Nanobody design against a Rhodoplanes Fido domain-containing protein

A surface rich in charged and polar groups is hard to bind, because a partner must compensate for the water it displaces. The site on this Fido domain-containing protein from Rhodoplanes posed that problem: acidic loops lay beside helices bearing arginines and a histidine, with small nonpolar side chains scattered among them. All structures and binding outcomes described here were computed, and none was measured.

Target sequence: MLDLAAIEASLRVVAHAFVRLNLSLQDLRESPDEGWIDRMMAGYAAVDDLVHRKVDLFAFGHLRDWLELNALVLCGTDAVVRADAAGHLAATEQRFYERADGGIRDIVEWHALHAHETPWRRAAGVYIRMLSTPELFVEGNHRTGTLIMSWVLAREGLPPIALTLDNAKALLDWSGVFKARSKAGLRLRLEMPWLKNRFAAVLEQSACPAFRRAGVRPGAAV

Starting nanobody (VHH), numbered sequentially along the chain: EVQLVESGGGLVQAGGSLRLFCAASGFTFSKARMAWLRQAPGKRREWVALIISDGSTIYADSVKDRFTISRDNAKNTVSLQMNSLKPEDTAIYFCARLKNGRYDLWGQGTQVTVSS

The predicted pose of the binder on its target:
């Protein structure tokens, strides 16, 4: 289970330090808009609920939960905001089910072929597939990807991934590396085992046990 | 200095065509997601078409197969080719940038009037 209060506190610390943090990044990021933490926390709460209910996000009947996580990080739960974004959300759904060189099918198939790997490696690989070109969503791939990785880890009893002052540079810089890769390109196909393993190590170093509910220790992956 | 400027609006008969242009300045245009929206008199603003940085396009159902959004990254422009125009296409058309789930930059709009 996720410790939502600990996650929120960490995100607020990162937000206060954002300007200085941004100057340290390999690529400058635009400032987050107002309310981004509240939207991320709606996403983490949804992940916590999915873990509690033992929902399998890779199951056919649950692929729409990925779209809901993306809508949460962009719009939150406000019905007026969602109505105003309806065209954007519809465009995102069209892209999500697109089959050419990407989309959700690419990720589901990749994960199925790598189901024997550790949760860290599976989370890393899914994230790489979400962010590499063409990205899974029109927007919010980094934020939604963090929620999906958190689900993969938390369902296995491991800490979810949320930004801290200590991990933010590594997580944000690596996301830029993955966005520069193409799923259609031979380069990613050849690099994928190394990138996945390297980023899995980054995720494990980035994990914070305090983001789990008390008394549960990170378990070894199978 | 960050701005969007629309042009190309006007009066056209039903069944006619019109091409709108949007000139962008002050930001990295080639990485931006750009949209056309419209607002008819007495109605809410609605999304018409979206083009993302990789060139892929998405259209509202009401304009699909009649309108084409395109971009020219060398000229920092996005355009909207509107064919088979109908009186219900009458609206002020806005160019906008999509960022962080919001349209955070808007042009002033250009009027399109389709007479029957």
């Amino acid at each position: 289970m996720l410790d939502l209060a600990a996650i929120e506190a960490s995100l607020r610390v990162v937000a206060h330090a954002f300007v200085r943090l941004n100057l340290s990044l390999q690529d400058l990021r635009e400032s987050p808009d107002e309310g981004w933490i509240d939207r991320m926390m709606a996403g983490y709460a949804a992940v916590d609920d999915l873990v509690h209910r033992k929902v399998d996000l890779f199951a056919f009947g649950h692929l729409r939960d990925w779209l809901e996580l993306n809508a949460l990080v962009l719009c939150g739960t406000d019905a007026v905001v969602r109505a105003d974004a309806a065209g954007h959300l519809a465009a995102t759904e069209q892209r999500f089910y697109e089959r050419a060189d990407g989309g959700i099918r690419d990720i589901v198939e990749w994960h199925a072929l790598h189901a024997h790997e550790t949760p860290w490696r599976r989370a890393a690989g899914v994230y790489i597939r979400m962010l590499s070109t063409p990205e899974l969503f029109v927007e919010g791939n980094h934020r939604t990807g963090t929620l999906i990785m958190s689900w993969v880890l938390a369902r296995e009893g491991l800490p979810p991934i949320a930004l801290t002052l200590d991990n933010a540079k590594a997580l944000l810089d690596w996301s830029g590396v993955f966005k520069a890769r193409s799923k259609a390109g031979l380069r990613l196909r050849l690099e994928m085992p190394w990138l996945k393993n390297r980023f899995a190590a980054v995720l494990e170093q980035s994990a914070c046990p305090a983001f789990r509910r008390a008394g549960v220790r990170p378990g070894a992956a199978v | 200095e960050v701005q969007l400027v629309e042009s190309g609006g006007g009066l056209v008969q039903a069944g006619g065509s019109l091409r709108l242009f949007c000139a962008a300045s002050g930001f990295t245009f080639s990485k931006a997601r750009m949209a056309w929206l419209r607002q008819a008199p007495g109605k809410r603003r609605e999304w018409v078409a979206l083009i993302i940085s990789d060139g892929s396009t998405i259209y509202a159902d009401s304009v699909k197969d009649r309108f084409t959004i395109s971009r020219d990254n060398a000229k920092n422009t996005v355009s909207l080719q509107m064919n088979s125009l109908k009186p219900e296409d009458t609206a002020i058309y806005f160019c906008a940038r999509l960022k962080n789930g919001r349209y955070d930059l808007w042009g002033q709009g250009t009027q399109v009037t389709v007479s029957s």

Each candidate carried one mutation and was compared with the parent, the best design up to that point.

The first candidate changed glycine 101 to asparagine in the binder's CDR3, and our model estimated that this greatly diminished binding. The glycine backbone had hydrogen-bonded to target Glu139. With asparagine the nanobody could not be placed reliably, so there were no new contacts to interpret, though crowding was a plausible cause.

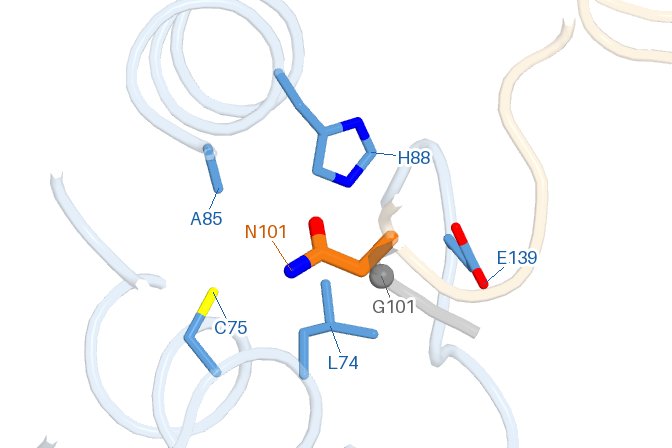
Glycine 101 to asparagine near target Leu74, His88 and Glu139, with the old residue gray, the new one orange and the target's residues blue. Only one of the repeated predictions is pictured each time, with dashes for its possible hydrogen bonds; a bond that most other predictions lack is treated as absent in the text.

With glycine 101 to alanine included, the binder was predicted to outbind the parent. Alanine kept the backbone bond to Glu139 and added packing against target Leu74 and His88, suggesting that its methyl group filled a small hollow. Although binder Trp47 and Lys99 lost their packing against target Gly87 and Glu30, respectively, Ala101 was carried forward.

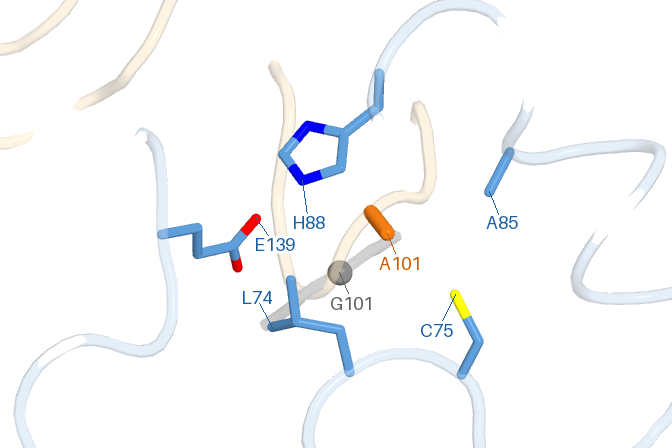
Glycine 101 to alanine, with target Leu74, His88 and Glu139.

With lysine 99 to histidine installed in CDR3, the candidate was modelled as a roughly equivalent binder. A salt bridge to target Glu30 gave way to glancing contacts with Glu30 and Glu139, so the bridge apparently contributed little. The parent stayed as it was.

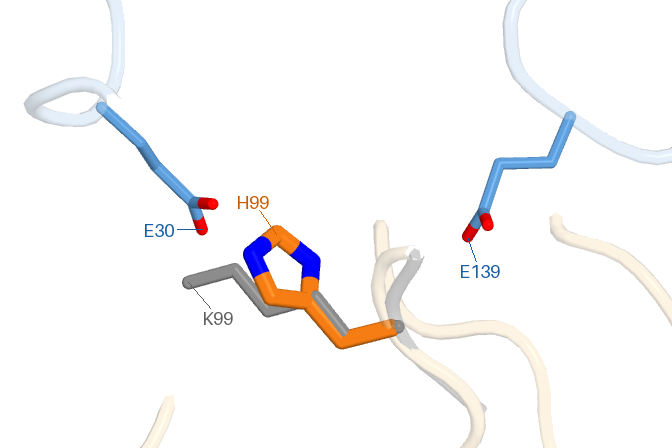
Lysine 99 to histidine, with target Glu30 and Glu139.

As far as predicted binding went, aspartate 54 to leucine in CDR2 was detrimental. Aspartate had formed a salt bridge with target Arg95, whereas leucine only grazed target Thr133. Binder Ser56 also lost its hydrogen bond to Arg95, and binder Arg102 its salt bridge to target Asp33. New contacts with target Val138, Gly87 and Val81 evidently did not compensate.

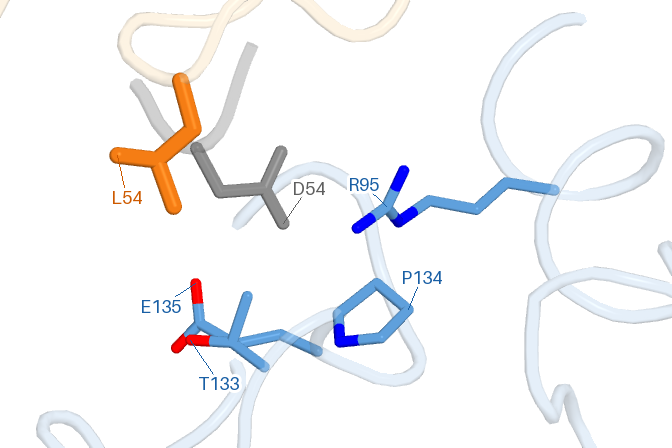
Aspartate 54 to leucine, with target Arg95 and Thr133.

For the leucine 98 to histidine variant in CDR3, computed binding deteriorated. Leucine had rested against target His88. Histidine kept that contact and added hydrogen bonds to His88 and Glu139, while binder Arg33 lost its packing against target Val138. The new bonds may not have repaid the cost of stripping water from a polar ring.

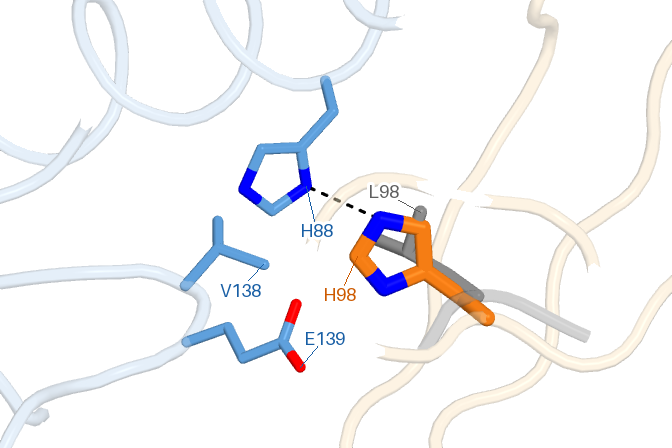
Leucine 98 to histidine, with target His88, Val138 and Glu139.

Our model estimated that aspartate 54 to asparagine diminished binding. The amide, similar in size but uncharged, made only faint contact with target Arg95. Both the salt bridge and the hydrogen bond from binder Ser56 disappeared, suggesting that shape alone could not maintain this polar cluster.

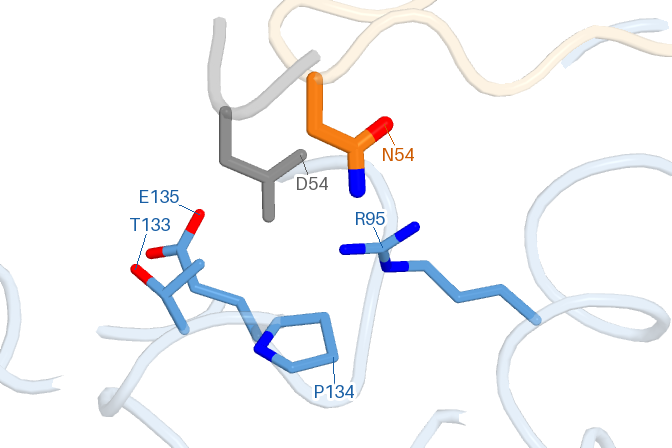
Aspartate 54 to asparagine, with target Arg95 and the Thr133 to Glu135 stretch.

Carrying arginine 102 to isoleucine in CDR3, the binder was expected to underperform the parent. Arginine had paired with target Asp33 while lying near the like-charged target Arg39, and isoleucine found no lasting contact. Any relief from repulsion seemed to be outweighed by losing a long, polar side chain able to reach the target.

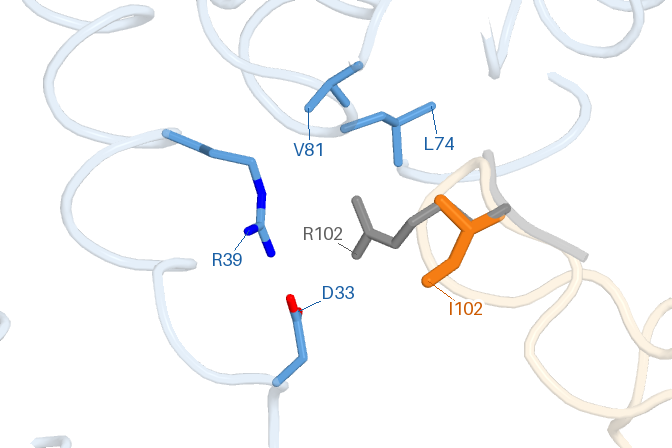
Arginine 102 to isoleucine, with target Asp33, Arg39, Leu74 and Val81.

With leucine 98 to tyrosine installed, the candidate was predicted to be a far inferior binder. Tyrosine still lay against target His88, and binder Trp47 regained target Gly87. However, binder Arg33 and Leu50 lost their packing against target Val138, and Ser56 its bond to Arg95. The large ring may have pushed neighboring parts of the interface out of position.

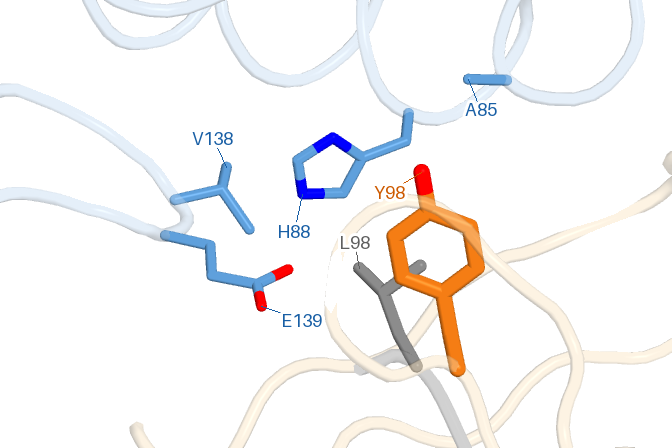
Leucine 98 to tyrosine, with target Ala85, His88, Val138 and Glu139.

For modelled binding, isoleucine 58 to tyrosine in CDR2 was highly beneficial. Isoleucine had packed against target Ala91 and Arg95. Tyrosine kept both, extended to Gln94 and hydrogen-bonded to Arg95, so a broad ring with a polar tip appeared to suit this partly polar helix face. Elsewhere, the backbone of binder Tyr59 bonded to Gln94, binder Arg102 bonded to the backbone of target Leu74, and Trp47 met Gly87 again, while Arg33 lost its packing against Val138. Tyr58 joined Ala101 in the parent.

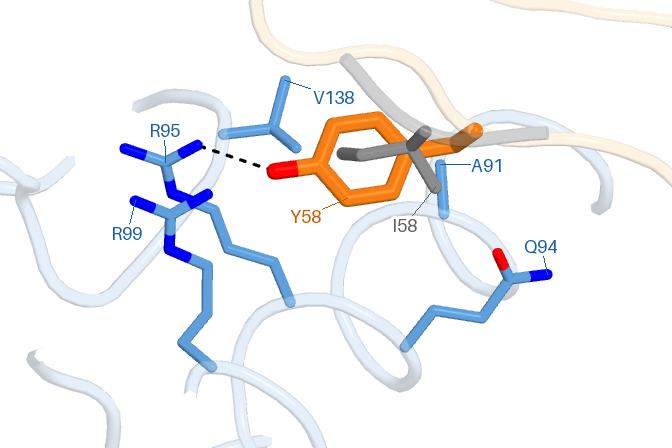
Isoleucine 58 to tyrosine, with target Ala91, Gln94 and Arg95.

For the lysine 31 to serine variant in CDR1, predicted binding persisted essentially unchanged. Neither residue engaged the target consistently, and the mutation was not kept.

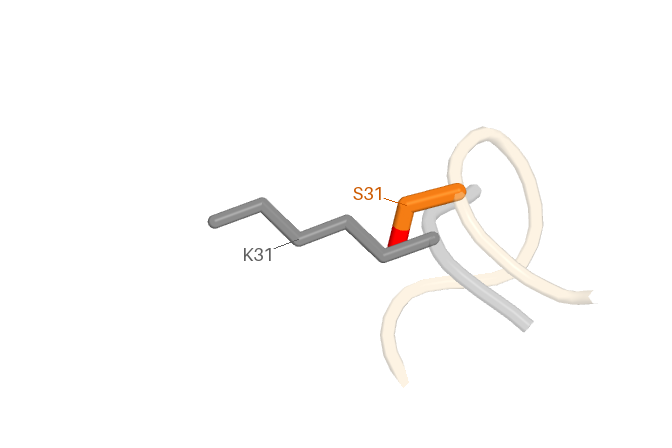
Lysine 31 to serine, with no target residue near enough to draw.

Our model estimated that leucine 98 to isoleucine boosted binding. Both isomers packed against target His88, while binder Leu50 lost its contact with Val138 and Arg102 its salt bridge with Asp33. These contacts did not explain the gain, although branching nearer the backbone might have steadied the loop. Ile98 was carried forward.

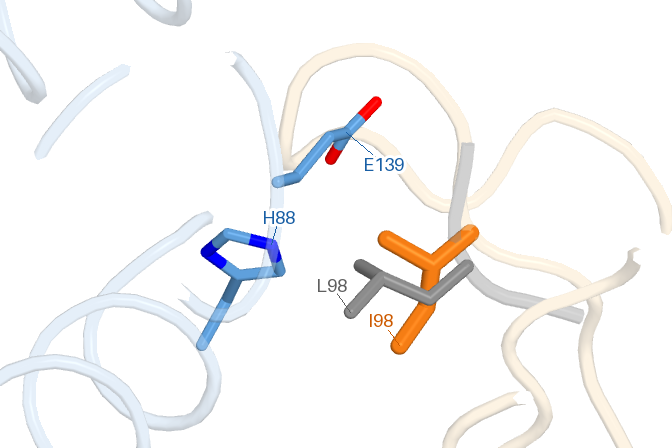
Leucine 98 to isoleucine, with target His88 and Glu139.

When lysine 31 to serine was included in this new background, the binder was predicted to track the parent closely. Again neither side chain had a stable partner on the target, and lysine remained.

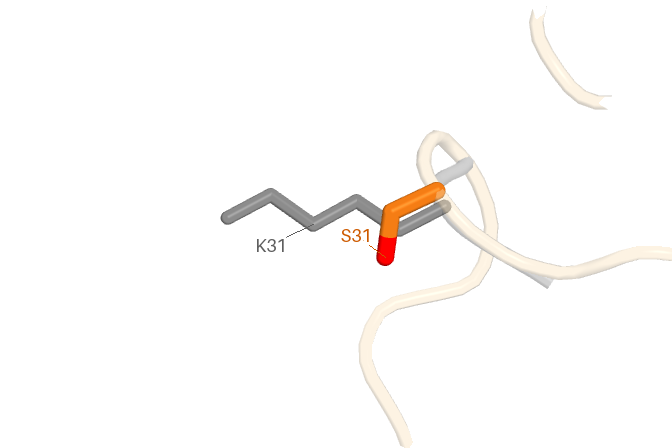
Lysine 31 to serine, with no target residue within drawing range.

With aspartate 54 to glutamine installed, the candidate was modelled as an about equivalent binder and was not adopted. Glutamine merely brushed target Thr133 and Glu135, and Arg95 lost the salt bridge along with its hydrogen bonds from binder Ser56 and Tyr58. New contacts, of Tyr58 with target Val138 and binder Lys99 with the backbone of target Ser31, may have offset this. The bridge thus seemed useful but not indispensable.

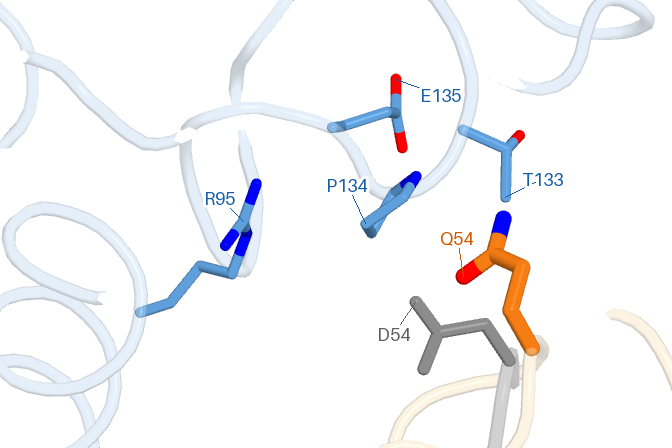
Aspartate 54 to glutamine, with target Arg95, Thr133 and Glu135.

As far as computed binding went, lysine 99 to tyrosine was neutral, and lysine stayed. The ring traded the salt bridge with target Glu30 for packing against target Asp33. As with histidine, the position appeared not to need a positive charge.

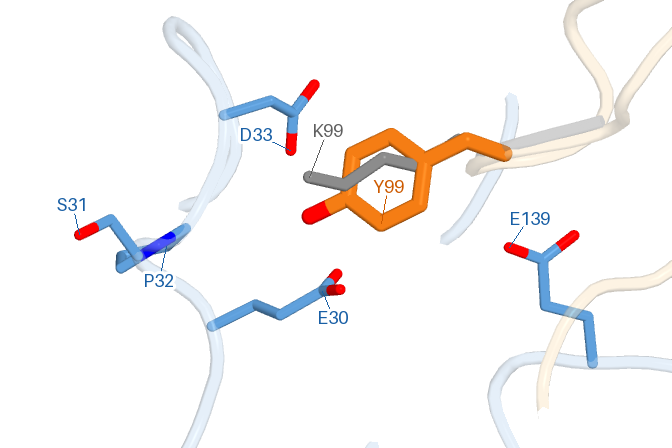
Lysine 99 to tyrosine, with target Glu30, Asp33 and Glu139.

For the alanine 101 to glutamine variant, predicted binding deteriorated sharply. Glutamine retained the backbone bond to target Glu139 and packed against Leu74 and Glu139, but no longer against His88. The adjacent binder Asn100 lost its hydrogen bonds to target Asp33 and Arg143. Together with the asparagine result, this suggested a space too tight for a larger, polar side chain.

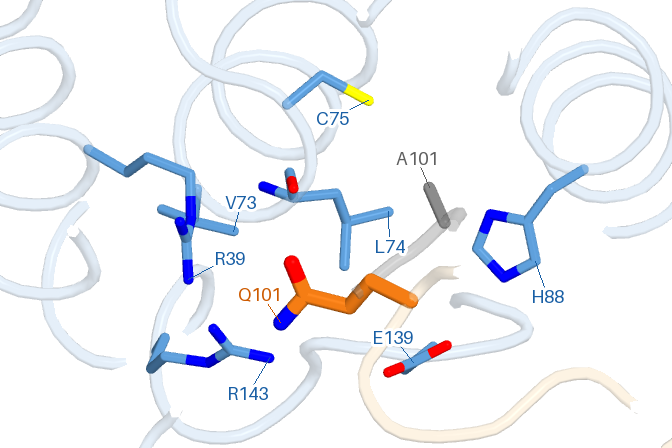
Alanine 101 to glutamine, with target Leu74, His88, Glu139 and Arg143.

The best design overall combined glycine 101 to alanine, isoleucine 58 to tyrosine and leucine 98 to isoleucine. It was predicted to bind far better than the starting nanobody, and its interface was modelled with confidence.

Final sequence: EVQLVESGGGLVQAGGSLRLFCAASGFTFSKARMAWLRQAPGKRREWVALIISDGSTYYADSVKDRFTISRDNAKNTVSLQMNSLKPEDTAIYFCARIKNARYDLWGQGTQVTVSS

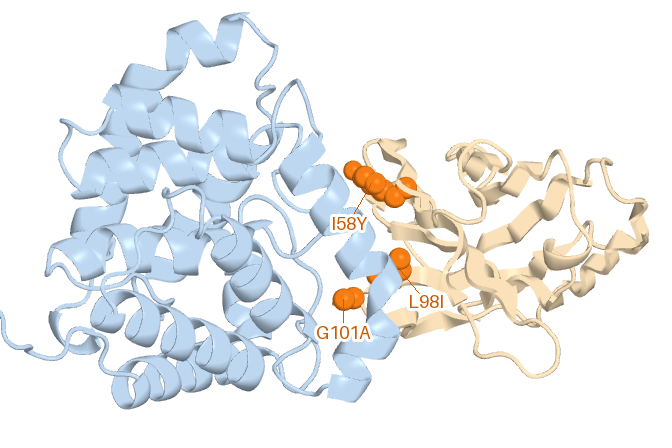
The whole final complex, with the target pale blue, the binder pale orange and the side chains that differ from the start as orange spheres.

Overall, the predictions favored a close, nonpolar fit of CDR3 around target Leu74 and His88: alanine at binder position 101, its backbone bonded to Glu139, and an aliphatic residue at 98, preferably isoleucine. In CDR2 they favored tyrosine at 58, lying across target Ala91, Gln94 and Arg95, which gave the largest single gain. Binder Asp54 and Ser56 supplied further polar partners for Arg95, though glutamine was tolerated at 54.

The final model also paired binder Arg33 with target Glu139, binder Arg44 with target Asp84, and binder Asn100 with target Asp33 and Arg143, but those positions were never varied. Positions 31 and 99 accepted the substitutions tried. The predictions disfavored amide side chains at 101, rings at 98, leucine or asparagine at 54, and isoleucine in place of Arg102.